Recognition of the DnaJ J domain by an antibody Fv

A surface that mixes exposed hydrocarbon with charged side chains poses a double problem: a binder must cover the nonpolar parts while compensating any charge it takes out of water. The J domain of the chaperone DnaJ from Leptospira borgpetersenii serovar Hardjo-bovis presented such a surface, formed by helices and a connecting loop. All structures and changes in binding described here came from computation, not experiment.

The target sequence was: SYYDILGVSKSANDEEIKSAYRKLAIKYHPDKNKGNKESEEKFKEATEAYEILRDPKKRQAYDQFG

The starting Fv was: VH: QVQLQQSGPEVVKPGASVKMSCKASGYNFTYSFIHWVRQKPGQGLDWIGYILLGYGVPDYDEKFKGKATLTSDTSTSTAYMELSSLRSEDTAVYYCARLGSIFSKTSSDDYWGQGTLVTVSS VL: DIVMTQSPDSLAVSLGERVTMNCKSSQSLFDDDEDGNRLAWYQQKPGQSPKLLIYWASNRASGVPDRFSGSGSGTDFTLTISSVQAEDVAVYYCQQFNFPTTFGGGTKLEIK

Numbering runs sequentially along each chain. Antibody residues are marked VH or VL, and unmarked residues belong to the target.

In the first trial, VH tyrosine 31 to leucine, VH leucine 52 to lysine, VH proline 58 to isoleucine and VL arginine 38 to lysine yielded a binder predicted to grip far less firmly than the starting design, which remained the current lead. No reliable pose emerged. VH Tyr31 in CDR-H1 had lain against Pro30, Glu40, Phe43 and Lys44, VH Pro58 against Arg54, and VL Arg38 against Ile26. VH Leu52 in CDR-H2 had covered Phe43 and Thr47, where burying a lysine could have been costly.

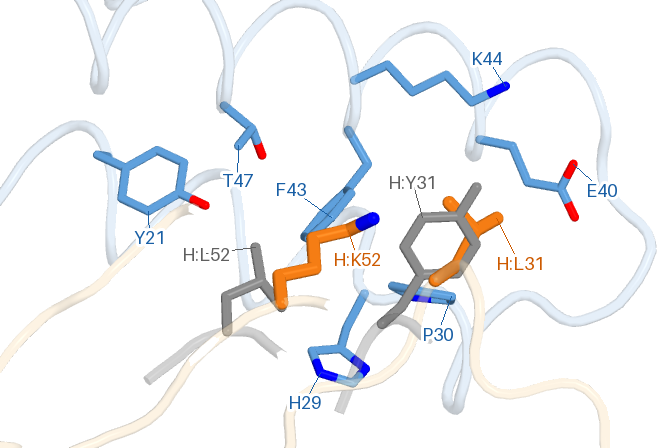
VH tyrosine 31 to leucine and leucine 52 to lysine near Pro30, Glu40, Phe43 and Thr47, with old side chains gray, new ones orange and target residues blue. Throughout, dashed lines are the polar contacts of just the one model drawn; the description keeps to bonds found in a majority of the models.

The variant with VH phenylalanine 33 to tyrosine and VH tyrosine 50 to leucine showed reduced predicted binding. VH Tyr33 still touched His29 and added a hydrogen bond to Tyr21, but VH Leu50 lost the old ring's light contact with Tyr21 and Arg22. The hydrogen bond from VH Tyr27 to Asp31 also disappeared. One new polar contact apparently could not repay these losses.

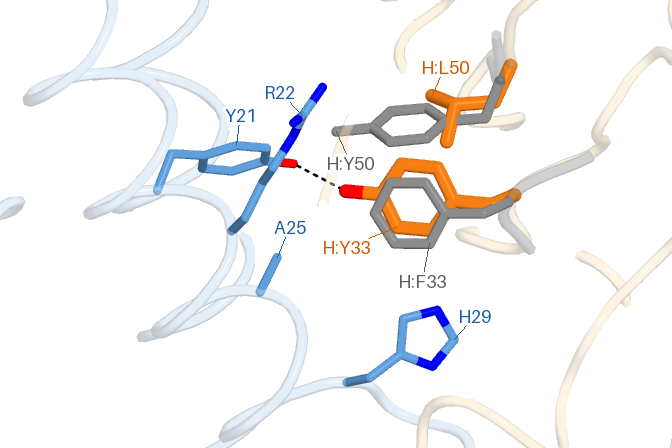
VH phenylalanine 33 to tyrosine and tyrosine 50 to leucine beside Tyr21, Arg22 and His29.

What VH tyrosine 31 to leucine and VH arginine 98 to tyrosine produced was tighter predicted binding, and this variant became the current lead. VH Leu31 gave up a hydrogen bond to Glu40 but preserved the packing and the backbone hydrogen bond to His29, suggesting that the hydroxyl was dispensable. In CDR-H3, VH Tyr98 replaced a salt bridge to Asp31 with a hydrogen bond and close packing. A neutral donor may have been cheaper to desolvate, although neither substitution was tested alone.

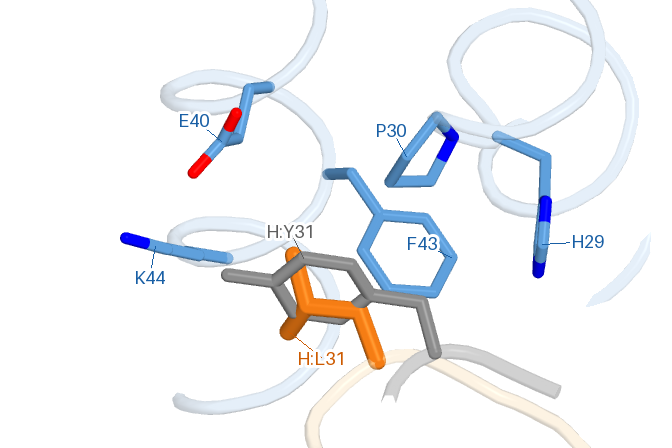
VH tyrosine 31 to leucine among His29, Pro30, Glu40, Phe43 and Lys44.

Combining VH phenylalanine 33 to leucine with VL phenylalanine 99 to histidine yielded a binder expected to hold far less firmly than the current lead, with no dependable pose. The VH ring had rested on His29 and Phe43, and the VL ring, in CDR-L3, on Arg22 and Ile26. Smaller leucine and more polar histidine probably covered these surfaces less well.

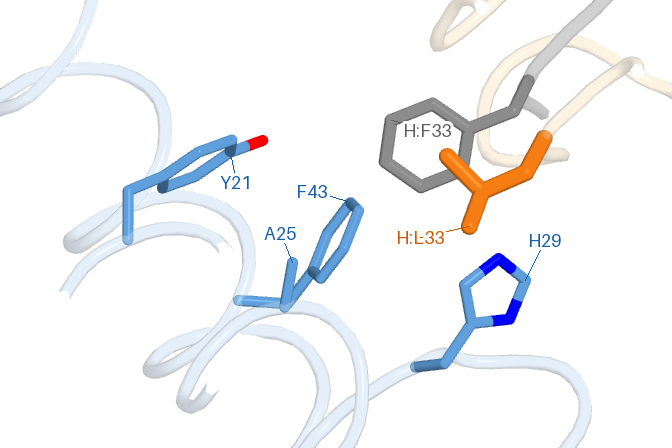
VH phenylalanine 33 to leucine facing Tyr21, Ala25, His29 and Phe43.

The variant with VH phenylalanine 33 to methionine and VH aspartate 59 to tyrosine showed greatly reduced predicted binding and could not be placed with confidence. Methionine lacked the flat face that had met His29 and Phe43, while tyrosine removed the carboxylate that had paired with Lys18 and Arg22. Either loss could have been responsible.

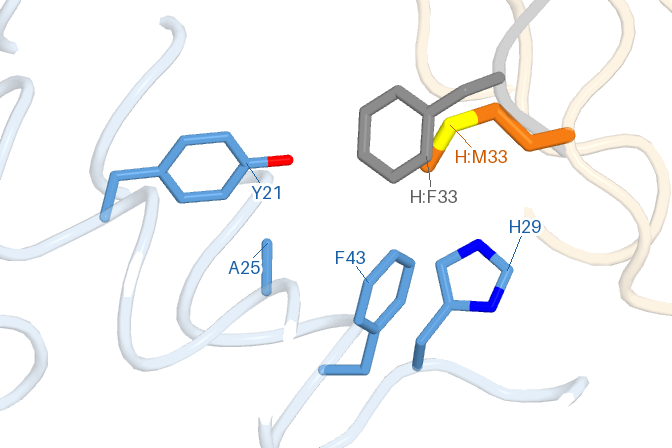
VH phenylalanine 33 to methionine near Tyr21, Ala25, His29 and Phe43.

Together, VH tyrosine 50 to phenylalanine, VH tyrosine 55 to asparagine, VH aspartate 59 to valine and VL proline 100 to leucine produced much weaker predicted binding, without a credible pose. VH Tyr55 had covered Thr47, and the other original residues had all bordered Arg22. Removing a carboxylate and a hydroxyl there may have left that arginine short of polar partners.

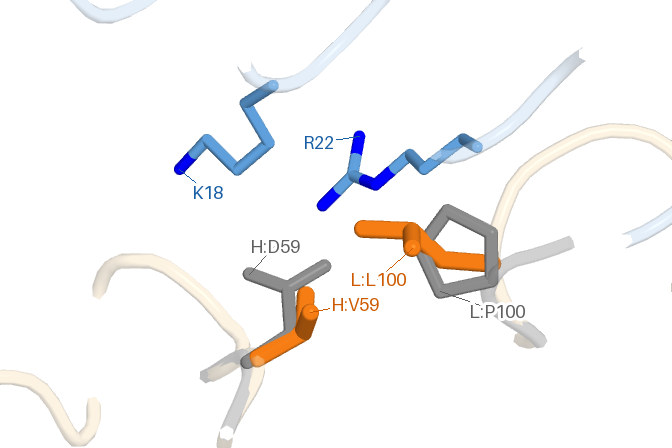
VH aspartate 59 to valine and VL proline 100 to leucine near Lys18 and Arg22, overlaid on the earlier design's pose.

Changing VH phenylalanine 33 to leucine, VH tyrosine 55 to phenylalanine, VH aspartate 59 to arginine and VH tyrosine 98 to arginine yielded a binder predicted to grip far less firmly. Its placement was uncertain. The former contacts with His29, Phe43, Thr47 and Asp31 were all at stake, and VH Arg59 would have set a positive charge beside Lys18 and Arg22, a plausible source of repulsion.

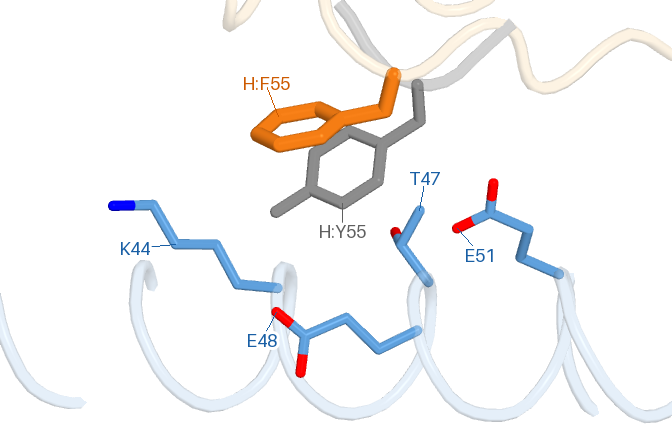
VH tyrosine 55 to phenylalanine near Lys44, Thr47, Glu48 and Glu51, overlaid on the earlier design's pose.

The variant with VH leucine 52 to tyrosine, VH tyrosine 55 to phenylalanine, VH tyrosine 98 to tryptophan and VH serine 104 to arginine showed sharply reduced predicted binding and no trustworthy pose. Larger side chains may have crowded both the Phe43 and Thr47 patch and the space around Asp31, which VH Tyr98 had bonded to and VH Ser104 had only grazed.

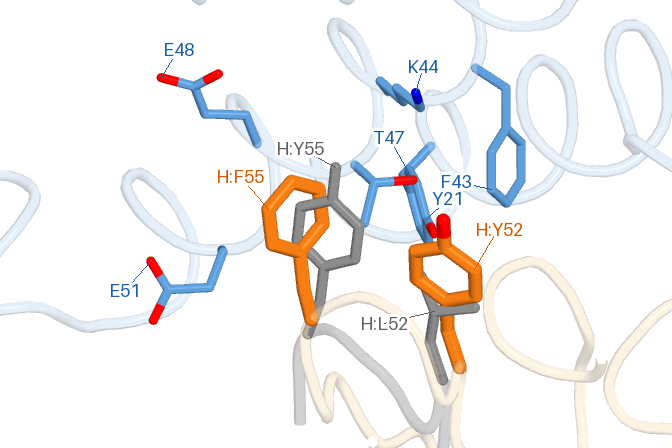
VH leucine 52 to tyrosine and tyrosine 55 to phenylalanine near Phe43, Thr47 and Glu51.

What VH leucine 31 to arginine, VH aspartate 59 to glutamine, VH tyrosine 98 to arginine and VL arginine 38 to alanine produced was far weaker predicted binding, again without a reliable pose. VL Arg38 had only brushed Ile26, and arginine at VH 98 had been accommodated in the starting design. The likelier causes were a charge placed against Pro30 and Phe43 and the loss of the salt bridges to Lys18 and Arg22.

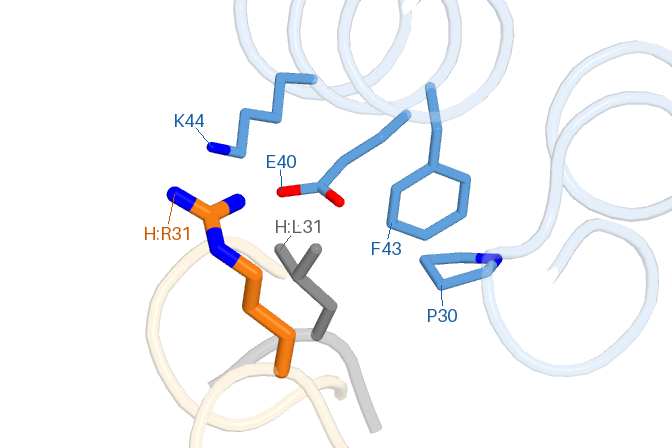
VH leucine 31 to arginine near Pro30, Glu40, Phe43 and Lys44, overlaid on the earlier design's pose.

Substituting VL glutamate 34 to aspartate yielded a binder predicted to grip about as firmly as the current lead, which was retained. This CDR-L1 residue formed a salt bridge with Lys32 at either length, presumably because the flexible lysine could reach both.

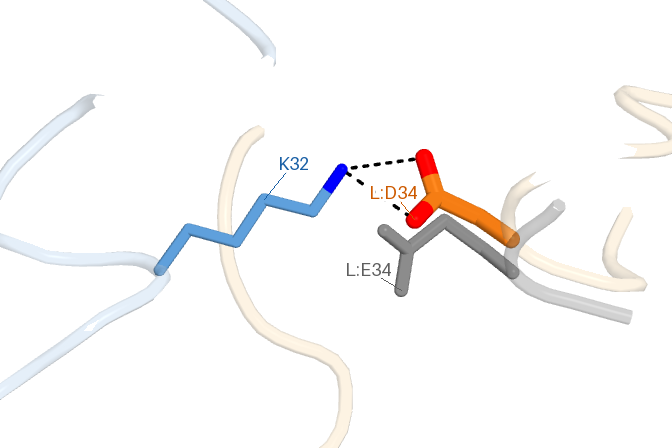
VL glutamate 34 to aspartate beside Lys32.

The variant with VH aspartate 59 to proline and VL glutamate 34 to threonine showed greatly reduced predicted binding, and no convincing complex formed in the model. Lys18, Arg22 and Lys32 lost their acidic partners at once, and proline may also have strained the backbone.

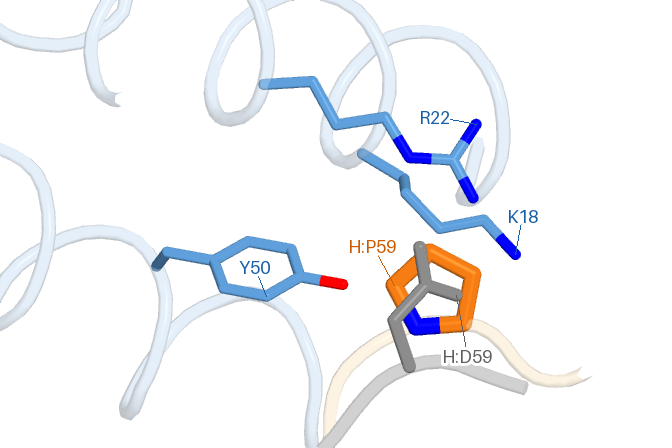
VH aspartate 59 to proline near Lys18, Arg22 and the target's Tyr50, overlaid on the earlier design's pose.

What VH tyrosine 27 to tryptophan produced was weaker predicted binding. Both rings made only glancing contact with Asp31, but VH Leu31 lost its backbone hydrogen bond to His29, VH Phe103 left Lys32, and VL Pro100 left Arg22. The larger indole seemed to disturb the fit well beyond its own position.

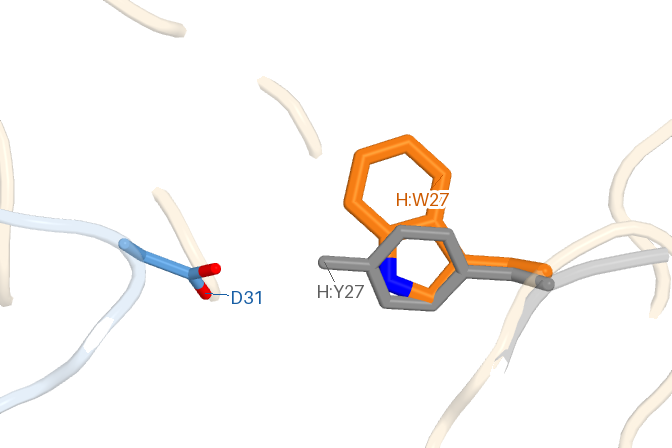
VH tyrosine 27 to tryptophan beside Asp31.

Introducing VH valine 57 to leucine, VH isoleucine 102 to glutamate, VH phenylalanine 103 to tyrosine and VH serine 107 to proline yielded a binder predicted to grip more firmly, and it became the current lead. The longer VH Leu57 kept the target's Tyr50 and Glu51 and reached Arg54, to which the VH Pro58 backbone now hydrogen bonded. VH Glu102 turned an idle position into a salt bridge with Arg22, while VH Asp59 lost its own bridge to that residue. VH Tyr103 stayed on Ile26, His29 and Lys32, and VH Pro107 made no lasting contact. Wider packing and the new charge pair were plausible contributors, but could not be separated.

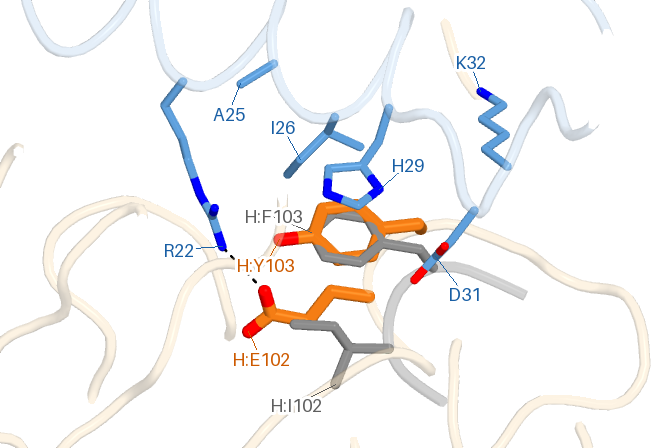
VH phenylalanine 103 to tyrosine and isoleucine 102 to glutamate near Arg22, Ile26, His29 and Lys32.

The variant with VH proline 58 to alanine and VL glutamate 34 to aspartate showed improved predicted binding and took over as the current lead. Both positions kept their interactions, with Arg54 and Lys32 respectively. Nearby, VH Tyr50 gained a hydrogen bond to Arg22, VH Asp59 regained its salt bridge there, and VH Leu57 reached Tyr21. Releasing the proline constraint may have let CDR-H2 settle, since the VL substitution alone had been neutral, albeit in an earlier background.

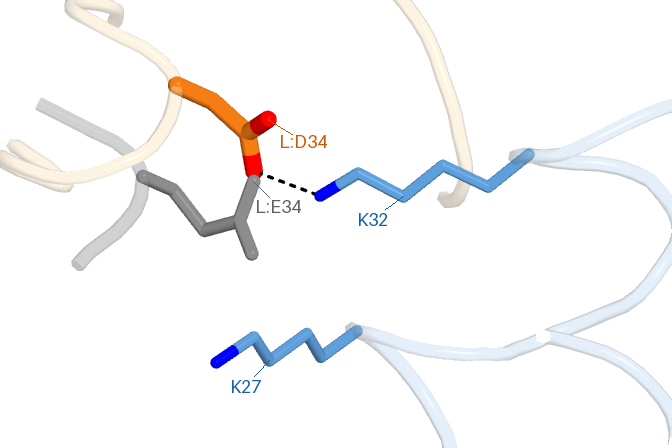
VL glutamate 34 to aspartate near Lys27 and Lys32.

What VH serine 101 to lysine produced was tighter predicted binding, and the substitution was kept. Neither side chain, in CDR-H3, touched the target consistently. VH Tyr50 gained packing against Arg22, but the contacts did not explain how the lysine helped.

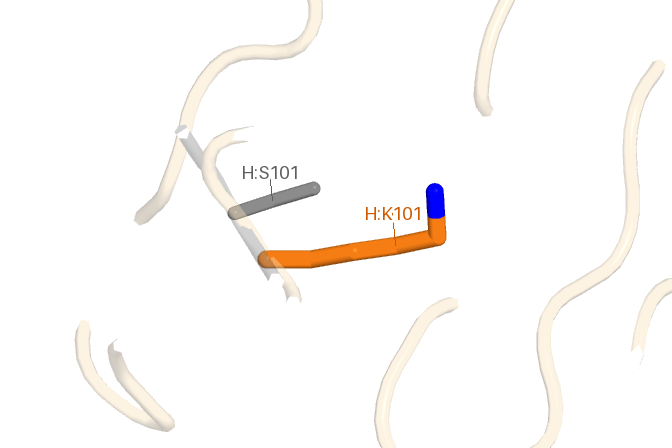
VH serine 101 to lysine, with no target residue near enough to be drawn.

This variant was the best overall, with a confidently modelled interface and far stronger predicted binding than the starting design. It carried VH Leu31, Leu57, Ala58, Tyr98, Lys101, Glu102, Tyr103 and Pro107, together with VL Asp34.

Its sequence was: VH: QVQLQQSGPEVVKPGASVKMSCKASGYNFTLSFIHWVRQKPGQGLDWIGYILLGYGLADYDEKFKGKATLTSDTSTSTAYMELSSLRSEDTAVYYCAYLGKEYSKTPSDDYWGQGTLVTVSS VL: DIVMTQSPDSLAVSLGERVTMNCKSSQSLFDDDDDGNRLAWYQQKPGQSPKLLIYWASNRASGVPDRFSGSGSGTDFTLTISSVQAEDVAVYYCQQFNFPTTFGGGTKLEIK

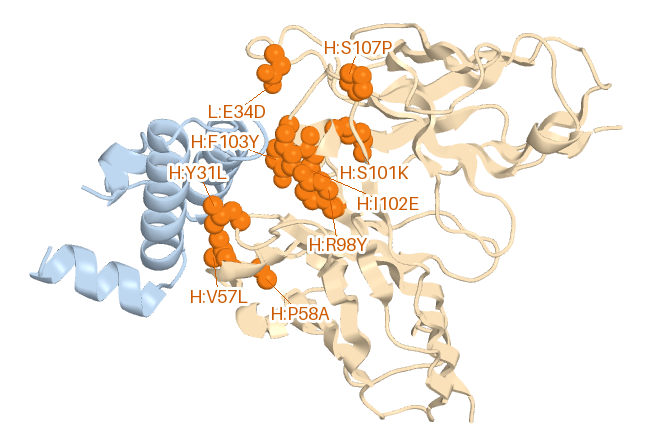
The final complex, with the target pale blue, the binder pale orange and side chains differing from the start shown as orange spheres.

The predictions favored uncharged, well-fitted side chains over the nonpolar surface: leucines at VH 31 and VH 52 around Phe43, phenylalanine at VH 33 against Tyr21, Ala25, His29 and Phe43, and leucine at VH 57 against Tyr21, Tyr50 and Arg54. Rings at VH 103 and VL 99 covered Ile26, and tyrosines at VH 27 and VH 98 hydrogen bonded to Asp31. The basic residues were best met by polar partners: VH Asp59 for Arg22 and Arg54, VH Tyr50 for Arg22, the VH Ala58 backbone for Arg54, and either acid at VL 34 for Lys32. The bridge from VH Glu102 did not persist in the final model.

The predictions argued against tryptophan at VH 27. Less directly, because these changes always came with others, they disfavored replacing VH Phe33 or VH Asp59, putting positive charge at VH 31 or VH 52, and adding bulk at VH 52 or VH 98.